# Mutating a minibinder against a PTS EIIA type-4 domain-containing protein

The target is a PTS EIIA type-4 domain-containing protein from Eubacteriales.

Target sequence: MEERDFGVLLLTHGELAKGYESALKLALNMEESQLDILCLKEGEGLDEFGDRIEAVLDEKYRDECVVILLDLPGGTPANIALRFMSESRKLIAGINLVIALEVMIEKLNHTLWEDLNLDRIVEDGKNSIVYYNRLVKKG

Starting binder sequence: MTKKEKGLVQNIKGAYLLFETKLTTGLLELEEIEREGGSQEQKNKVFERIKEATELFIRQVSKMIENFL

Modelled complex:
């Protein structure tokens, strides 16, 4: 029986995660405990940031599932976070607000880990990107 | 309204924002496919995505209300 809840951890370069949190709180009735954020600081070393990630995972997600959202694939936050990937720790990099919004809606609705369709969420995020000048010939 | 009711309304609006985004992008894509002489198969893929977005929206809002009651 795999009826597990999940948390959400957002890792970004600089204070981008705070911006995401602000936009998500505008769109949704979120409590601060429902989204964890870590912002890579100017001058922060790889080991130092990795220790902060590990501390959050050990303190809050030792026996819990977590979706880890990352601003960029291949950046320092993502490269460090890959070390923690597992069946109960799933990573999405290169996110946008649509991906973050959909993940948070599913969390707020208590979608079980086993029912969380991250492949669909990623596709929705990809499909949300519009280059308007290409789509609107008369402007 | 109570704080709990205001929270529910806010969450419903958040789910609608997600749906509106998906619908808007799908409809714009249909216009592009038509403009460029695209196939019915291309259009059908977009219609299927719109249908799936609609189903997700209904499920999300229904679950929000169920959890509230």
């Amino acid at each position: 029986m795999e009826e597990r809840d999940f948390g959400v951890l957002l890792l970004t370069h600089g204070e981008l995660a705070k911006g995401y949190e602000s936009a998500l709180k505008l769109a949704l009735n979120m409590e601060e405990s429902q989204l964890d954020i870590l912002c890579l600081k100017e001058g922060e070393g790889l080991d130092e940031f990795g220790d902060r990630i590990e501390a959050v995972l050990d303190e809050k997600y030792r026996d819990e599932c977590v979706v880890i959202l990352l601003d960029l694939p291949g950046g320092t936050p993502a490269n460090i976070a890959l070390r923690f990937m597992s069946e109960s720790r799933k990573l999405i990099a290169g996110i946008n607000l649509v991906i973050a919004l959909e993940v948070m809606i599913e969390k707020l609705n208590h979608t079980l880990w086993e029912d969380l369709n991250l492949d669909r969420i990623v596709e929705d995020g990809k499909n949300s990107i519009v280059y308007y000048n290409r789509l609107v010939k008369k402007g | 309204m109570t704080k709990k009711e205001k929270g529910l309304v806010q969450n419903i609006k958040g789910a609608y924002l997600l749906f509106e985004t998906k619908l808007t992008t799908g409809l714009l894509e249909l216009e592009e496919i038509e403009r460029e002489g695209g196939s019915q198969e291309q259009k059908n893929k977009v219609f299927e995505r719109i249908k799936e977005a609609t189903e997700l929206f209904i499920r999300q809002v229904s679950k929000m209300i169920e959890n509230f009651l």

All structures and outcomes here are computed predictions, with no laboratory measurement behind them.

## Trial 1: L to R at position 18, K to Y at position 22

Problem: Are these binder mutations expected to enhance or reduce affinity relative to the incumbent, the best design so far?

Solution: They are expected to reduce it, so the starting design stays. In the binder's first helix, R18 keeps leucine's contacts with target E102 and I105 and adds salt bridges to E102 and D124, but approaches the positive target R120. Y22 gives up lysine's bridges to those same acids for wider packing and a backbone hydrogen bond. Moving the charge may place it less favorably.

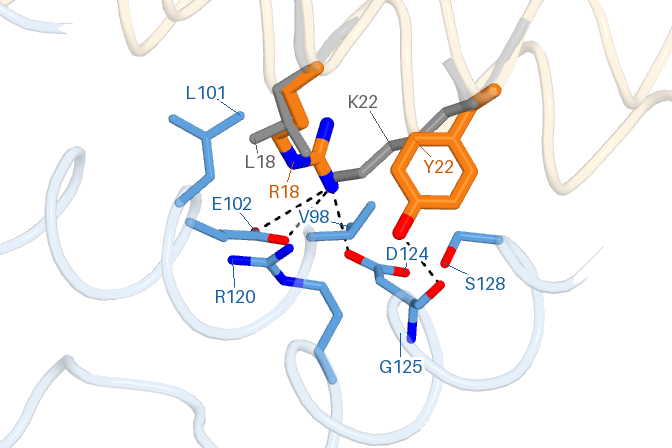
L to R at position 18 and K to Y at position 22 near target E102, R120 and D124, with old side chains gray, new ones orange and target residues blue. Each close-up shows one of several predicted models, with close polar atoms joined by dashes; the description keeps to bonds found in a majority of the models.

## Trial 2: L to F at position 18, E to I at position 32

Problem: Does this pair send predicted binding up, down or leave it flat?

Solution: Down, and the incumbent stays. F18 extends leucine's contacts to target V98, L101 and D124, while I32 touches target R134 and L135 as glutamate did. Binder K22 loses its salt bridge to target E102, so the ring may be crowding a useful charge pair.

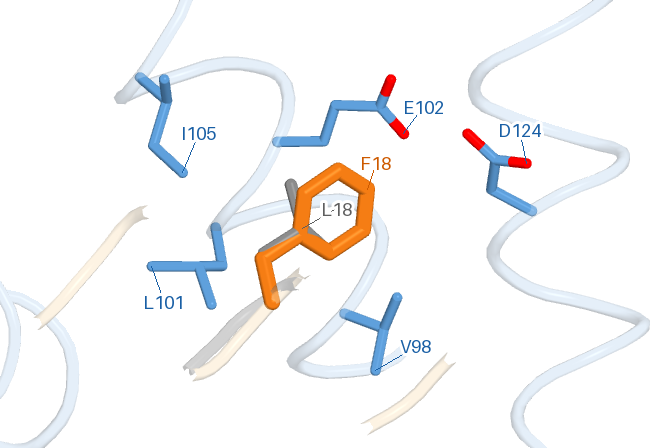
L to F at position 18, beside target V98, L101, E102, I105 and D124.

## Trial 3: L to T at position 56, Q to H at position 60

Problem: Do these mutations reduce the binder's predicted hold on the target?

Solution: No, the modelled hold becomes firmer, and both are carried forward. In the binder's second helix, the smaller T56 only grazes target R120, where leucine rested. H60 reproduces glutamine's packing against target I105 and its hydrogen bonds to E106 and N109. The contacts do not explain the gain.

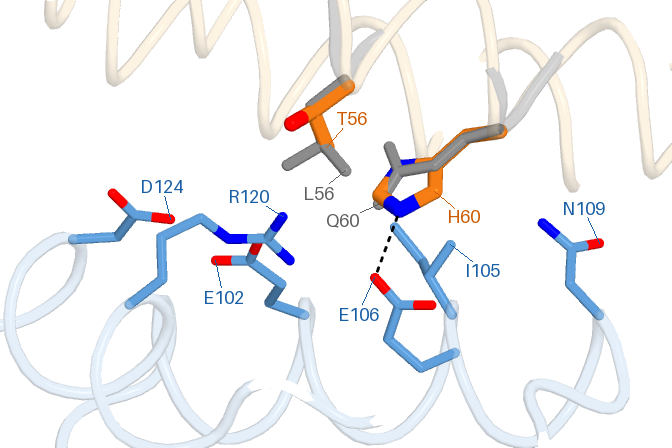
L to T at position 56 and Q to H at position 60, near target I105, E106, N109 and R120.

## Trial 4: R to Q at position 35, K to A at position 51

Problem: Does this pair improve predicted recognition of the target?

Solution: No, predicted recognition is about the same, and neither is kept. Binder R35 hydrogen-bonds to the backbone of target L135 and lies against K137, whereas the shorter glutamine hardly reaches the surface. Position 51 has no steady contact either way. The arginine's contacts appear dispensable.

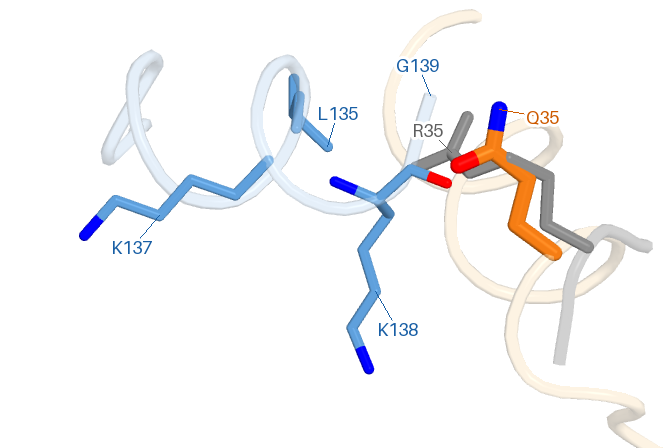
R to Q at position 35, near target L135, K137 and K138.

## Trial 5: Q to K at position 10, T to A at 25, F to I at 47, E to D at 52

Problem: How would you characterise the binding outcome of these mutations?

Solution: Predicted binding improves, and all four join the incumbent. Binder K10 keeps only one of glutamine's backbone hydrogen bonds, to target K25, but adds packing against A27. A25 retains target S128 while giving up threonine's contacts with N127 and V130. D52 lets go of target R120, and position 47 stays off the interface.

Meanwhile, binder L28 gains contact with target Y132, and binder E32 with target R134. A smaller residue at 25 may let the first helix settle closer, though no mutation can be credited alone.

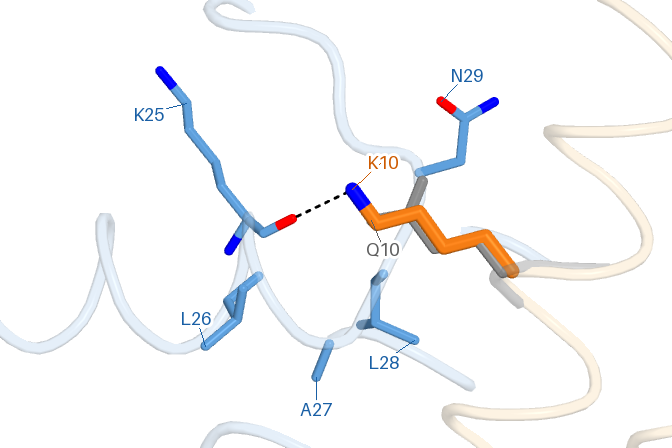
Q to K at position 10, beside target residues K25 to N29.

## Trial 6: L to N at position 18, K to R at 22, L to Y at 28, K to S at 63

Problem: Is this set expected to enhance or reduce affinity?

Solution: It is expected to reduce it greatly, and is discarded. Binder N18 loses leucine's contact with target E102 and puts a polar amide against the hydrophobic L101 and I105, a plausible cost. R22 keeps both salt bridges, Y28 keeps leucine's partners, and S63 still touches target N109, so the contacts say little about their share.

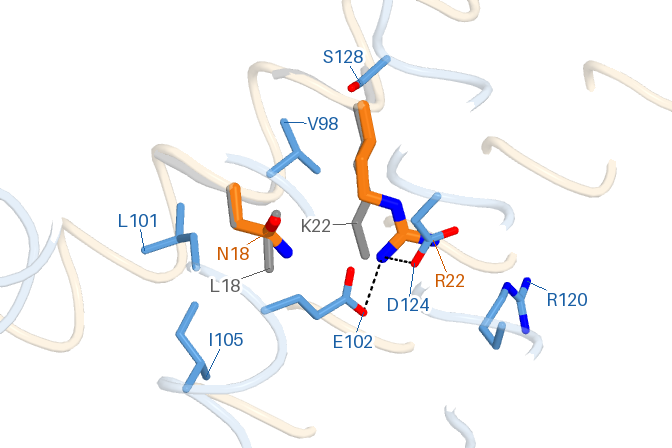
L to N at position 18 and K to R at position 22, near target L101, E102, I105 and D124.

## Trial 7: L to F at position 17, L to M at 18, R to K at 35, R to V at 49

Problem: Up, down or flat: what happens to predicted binding?

Solution: Sharply down, so the incumbent stands. Binder M18 gains target V98 but loses I105, and K35 loses arginine's backbone hydrogen bond. F17 and V49 keep their respective target partners, L101 and N127, while binder M64 slips off target N109. Every replacement of L18 has come in a losing variant, suggesting that leucine's branched shape suits this spot, although none is tested alone.

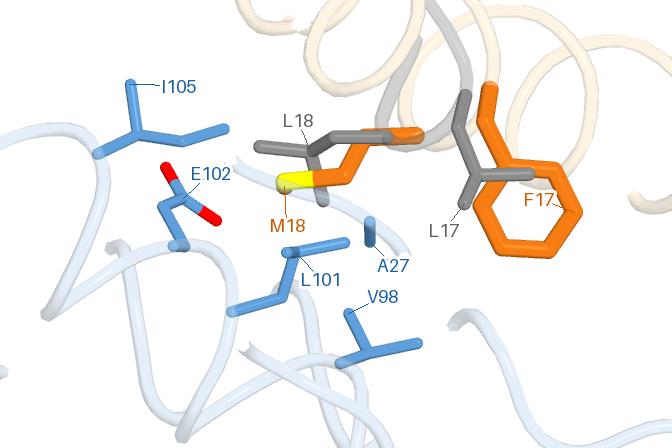
L to F at position 17 and L to M at position 18, near target V98, L101 and I105.

## Trial 8: E to K at position 29, R to Q at position 35

Problem: Does this pair loosen the predicted hold on the target?

Solution: No, the hold is predicted to tighten, and both are adopted. Binder position 29 has no steady contact before or after, and Q35 gives up arginine's grip on target L135 and K137. Elsewhere, binder R49 gains a hydrogen bond to target N127. Since Q35 brought no gain in trial 4, K29 or the changed background may matter, but the cause is unresolved.

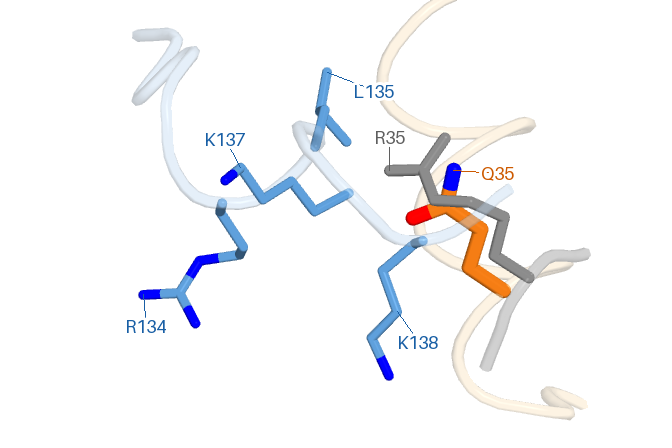
R to Q at position 35, near target R134, L135, K137 and K138.

## Trial 9: G to A at position 14, K to R at position 22

Problem: Do these mutations confer better predicted recognition?

Solution: No, predicted recognition worsens, and both are dropped. Binder G14 skims target A27, L28, L101 and I105, whereas alanine presses on L28. R22 bridges to target D124 but no longer to E102. Binder L17 and L18 both lose target L101, hinting that even an added methyl group may prop the helix away.

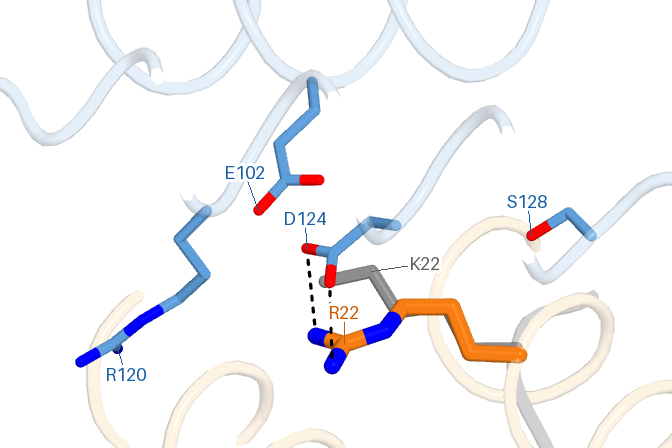
K to R at position 22, near target E102, R120 and D124.

## Trial 10: A to V at position 25, L to V at 28, Q to W at 35, D to N at 52

Problem: How is binding expected to respond to this set?

Solution: Predicted binding is impaired, and the incumbent remains. Binder V25 reaches target V130, but the shortened V28 loses V130 and Y132, keeping only L135. Binder E32 also loses target R134. W35 gains target K137, and N52 removes a negative charge near target D124. Those benefits may be too small to offset the thinner hydrophobic packing.

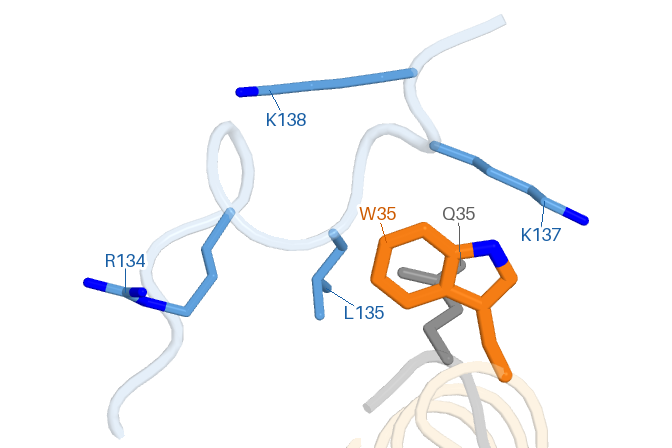
Q to W at position 35, near target L135, K137 and K138.

## Trial 11: K to F at position 22, A to S at 25, M to R at 64, N to D at 67

Problem: Should these mutations be expected to enhance or reduce affinity?

Solution: A large reduction is expected, and none is kept. Binder F22 lies against target V98, E102 and D124 but cannot form lysine's salt bridges. S25 adds a hydrogen bond to target N127, R64 adds others to L108 and N109, and D67 stays peripheral. Leaving two target acids without their positive partner is a likely cost.

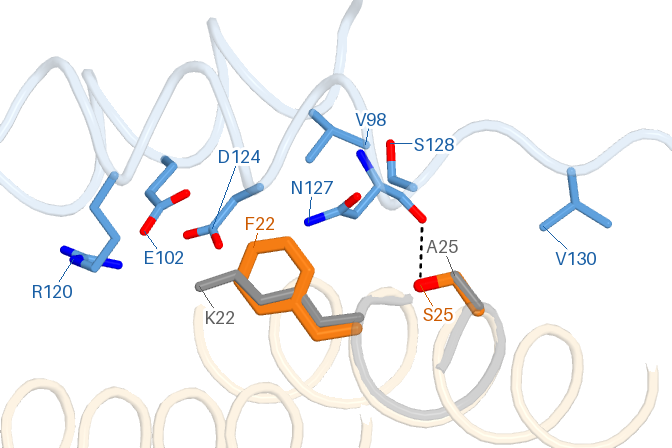
K to F at position 22 and A to S at position 25, near target E102, D124, N127 and S128.

## Trial 12: N to W at position 11, A to F at position 15

Problem: Is predicted binding up, down or flat with this pair?

Solution: Far down, leaving the incumbent in place. Binder W11 still touches target N29, in a loop, but loses asparagine's hydrogen bond to its backbone. F15 presses on target I105, which alanine only brushed. Two large rings may fit poorly here, despite new polar contacts from binder D52 and K63.

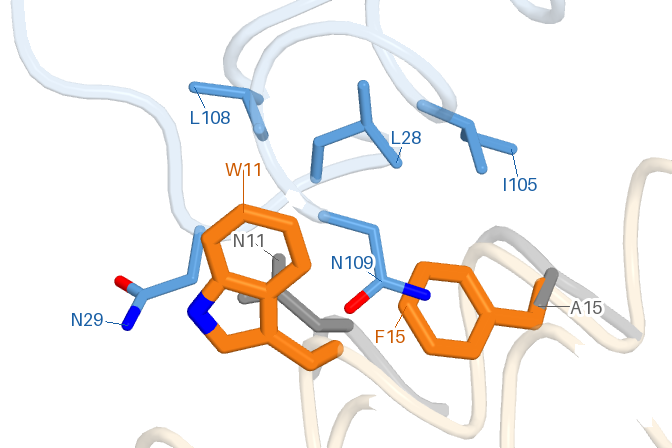
N to W at position 11 and A to F at position 15, near target N29 and I105.

## Trial 13: A to R at position 25, R to E at position 59

Problem: Do these mutations weaken the modelled hold?

Solution: Yes, the predicted hold weakens, and both are set aside. Binder R25 adds hydrogen bonds to the backbone of target N127 and I129, but binder L28 loses target V130 and binder E32 loses target R134. E59 forfeits arginine's salt bridge to target E106. Either bulk at 25 or the charge reversal could be responsible.

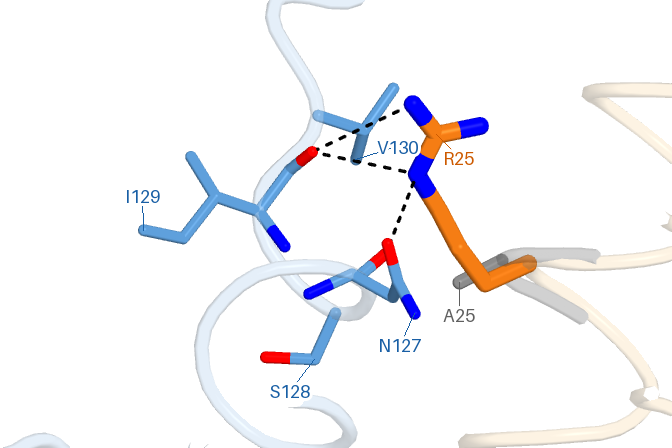
A to R at position 25, beside target residues N127 to V130.

## Trial 14: A to V at position 25, R to K at position 49

Problem: Is recognition predicted to improve with this pair?

Solution: No, it is predicted to worsen, so the incumbent stays. Binder K49 loses arginine's hydrogen bond to target N127. V25 adds contact with target V130, while binder L28 and E32 again lose target V130 and R134, respectively. This recurring pattern suggests that larger residues at 25 displace their neighbors along the helix.

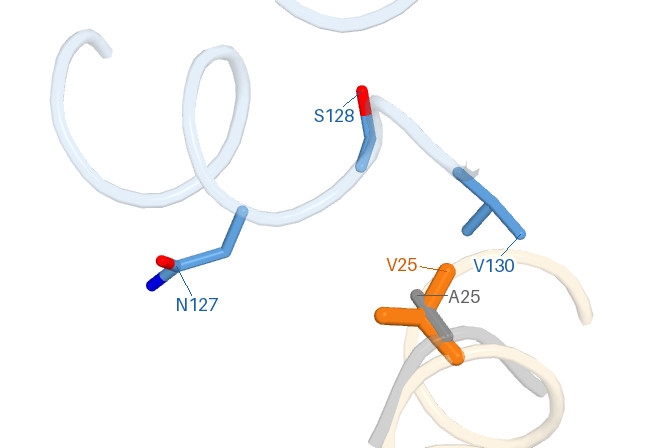
A to V at position 25, beside target N127, S128 and V130.

## Trial 15: K to G at position 63, M to E at position 64

Problem: How would you describe this variant's predicted binding?

Solution: Predicted binding is impaired, and the variant is dropped. Binder K63 and M64 both rest against target N109. Glycine all but loses that contact, and glutamate replaces packing with a hydrogen bond. Reduced cover for N109, or glycine's tendency to destabilize helices, may outweigh the small gains at binder H60 and N67.

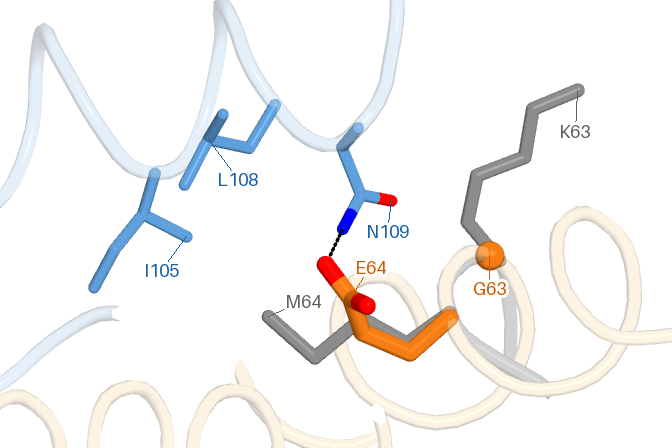
K to G at position 63 and M to E at position 64, near target L108 and N109.

## Trial 16: E to H at position 36, R to E at position 59

Problem: Is this pair expected to be affinity-enhancing or affinity-reducing?

Solution: It is expected to be neither, and is not adopted. Binder H36 settles against target R134 and K138, where glutamate only grazed R134. E59 again loses the bridge to target E106, while escaping like-charge proximity to R120. Unless histidine compensates, that bridge matters little, which points toward R25 as the problem in trial 13.

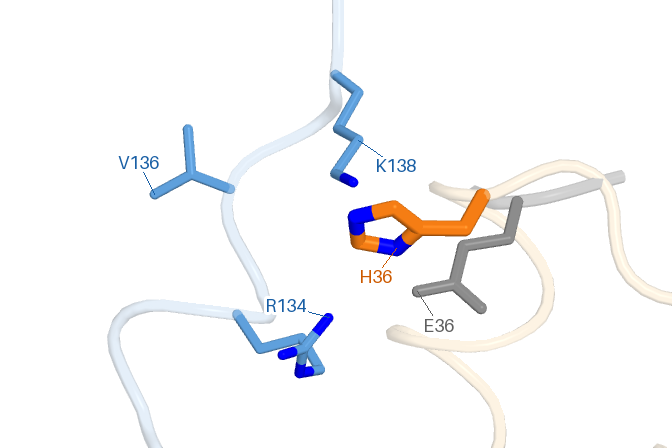
E to H at position 36, near target R134 and K138.

## Trial 17: E to Q at position 36, T to I at position 56

Problem: Do these mutations move predicted binding up, down or not at all?

Solution: Predicted binding is flat, and the incumbent stays. Binder Q36 loses a faint contact with target R134, while I56 restores the packing against target R120 that leucine once supplied. Both positions seem tolerant.

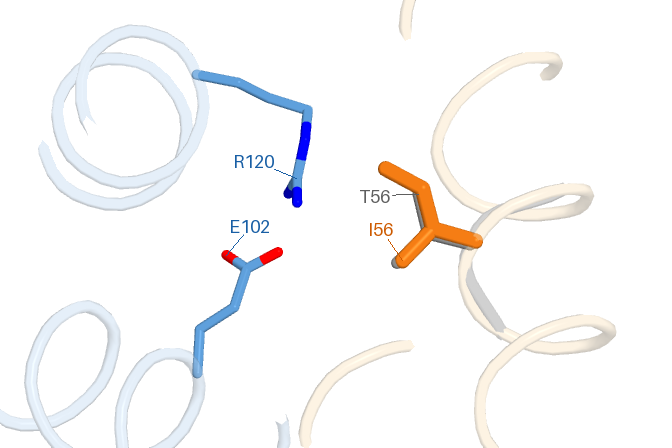
T to I at position 56, near target E102 and R120.

## Trial 18: L to Q at position 17, E to R at position 36

Problem: Does this pair reduce the predicted hold on the target?

Solution: No, the modelled hold is essentially unaffected, and neither is kept. Binder Q17 leaves leucine's partner, target L101, and only brushes A27. R36 makes no steady contact, and binder M64 loses target N109. These hydrophobic side-chain contacts seem less critical than they look.

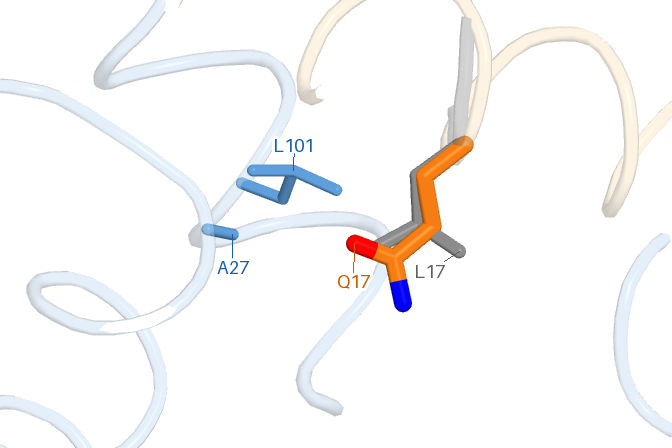
L to Q at position 17, near target A27 and L101.

## The final design

The overall best is the incumbent from trial 8, which also carries the mutations of trials 3 and 5. It is predicted to bind far better than the start, with a confidently modelled interface.

Final binder sequence: MTKKEKGLVKNIKGAYLLFETKLTAGLLKLEEIEQEGGSQEQKNKVIERIKDATETFIRHVSKMIENFL

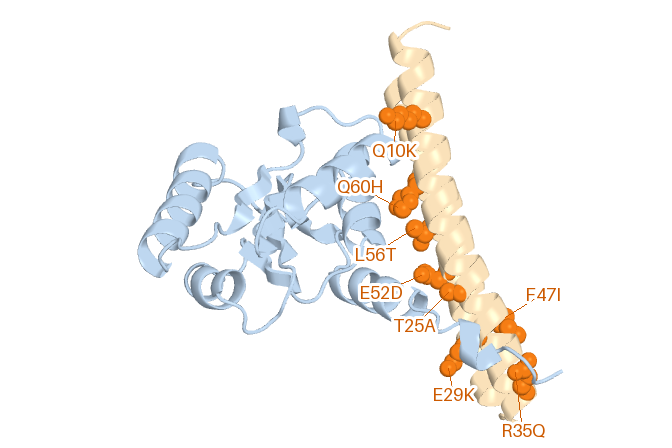
The final complex, with the target pale blue, the binder pale orange and side chains that differ from the start as orange spheres.

## What this target wants from a binder

Because mutations come in groups, these preferences are inferences. In the binder's first helix, the predictions favor leucine at 18 against target L101 and I105, lysine at 22 bridging target E102 and D124, and leucine at 28 against target V130, Y132 and L135. They favor small residues at 14, 15 and 25, with K10 and N11 hydrogen-bonding to the backbone of target K25 and N29.

In the second helix, they favor R49 bonding to target N127, H60 reaching target I105, E106 and N109, and a long side chain at 63 beside N109. Binder positions 17, 35, 36, 56 and probably 59 look more forgiving.

The predictions argue against replacing L18 or K22, enlarging the small residues, or shortening L28. Extra contacts are no guarantee of stronger predicted binding, especially when a new side chain gains them at its neighbors' expense.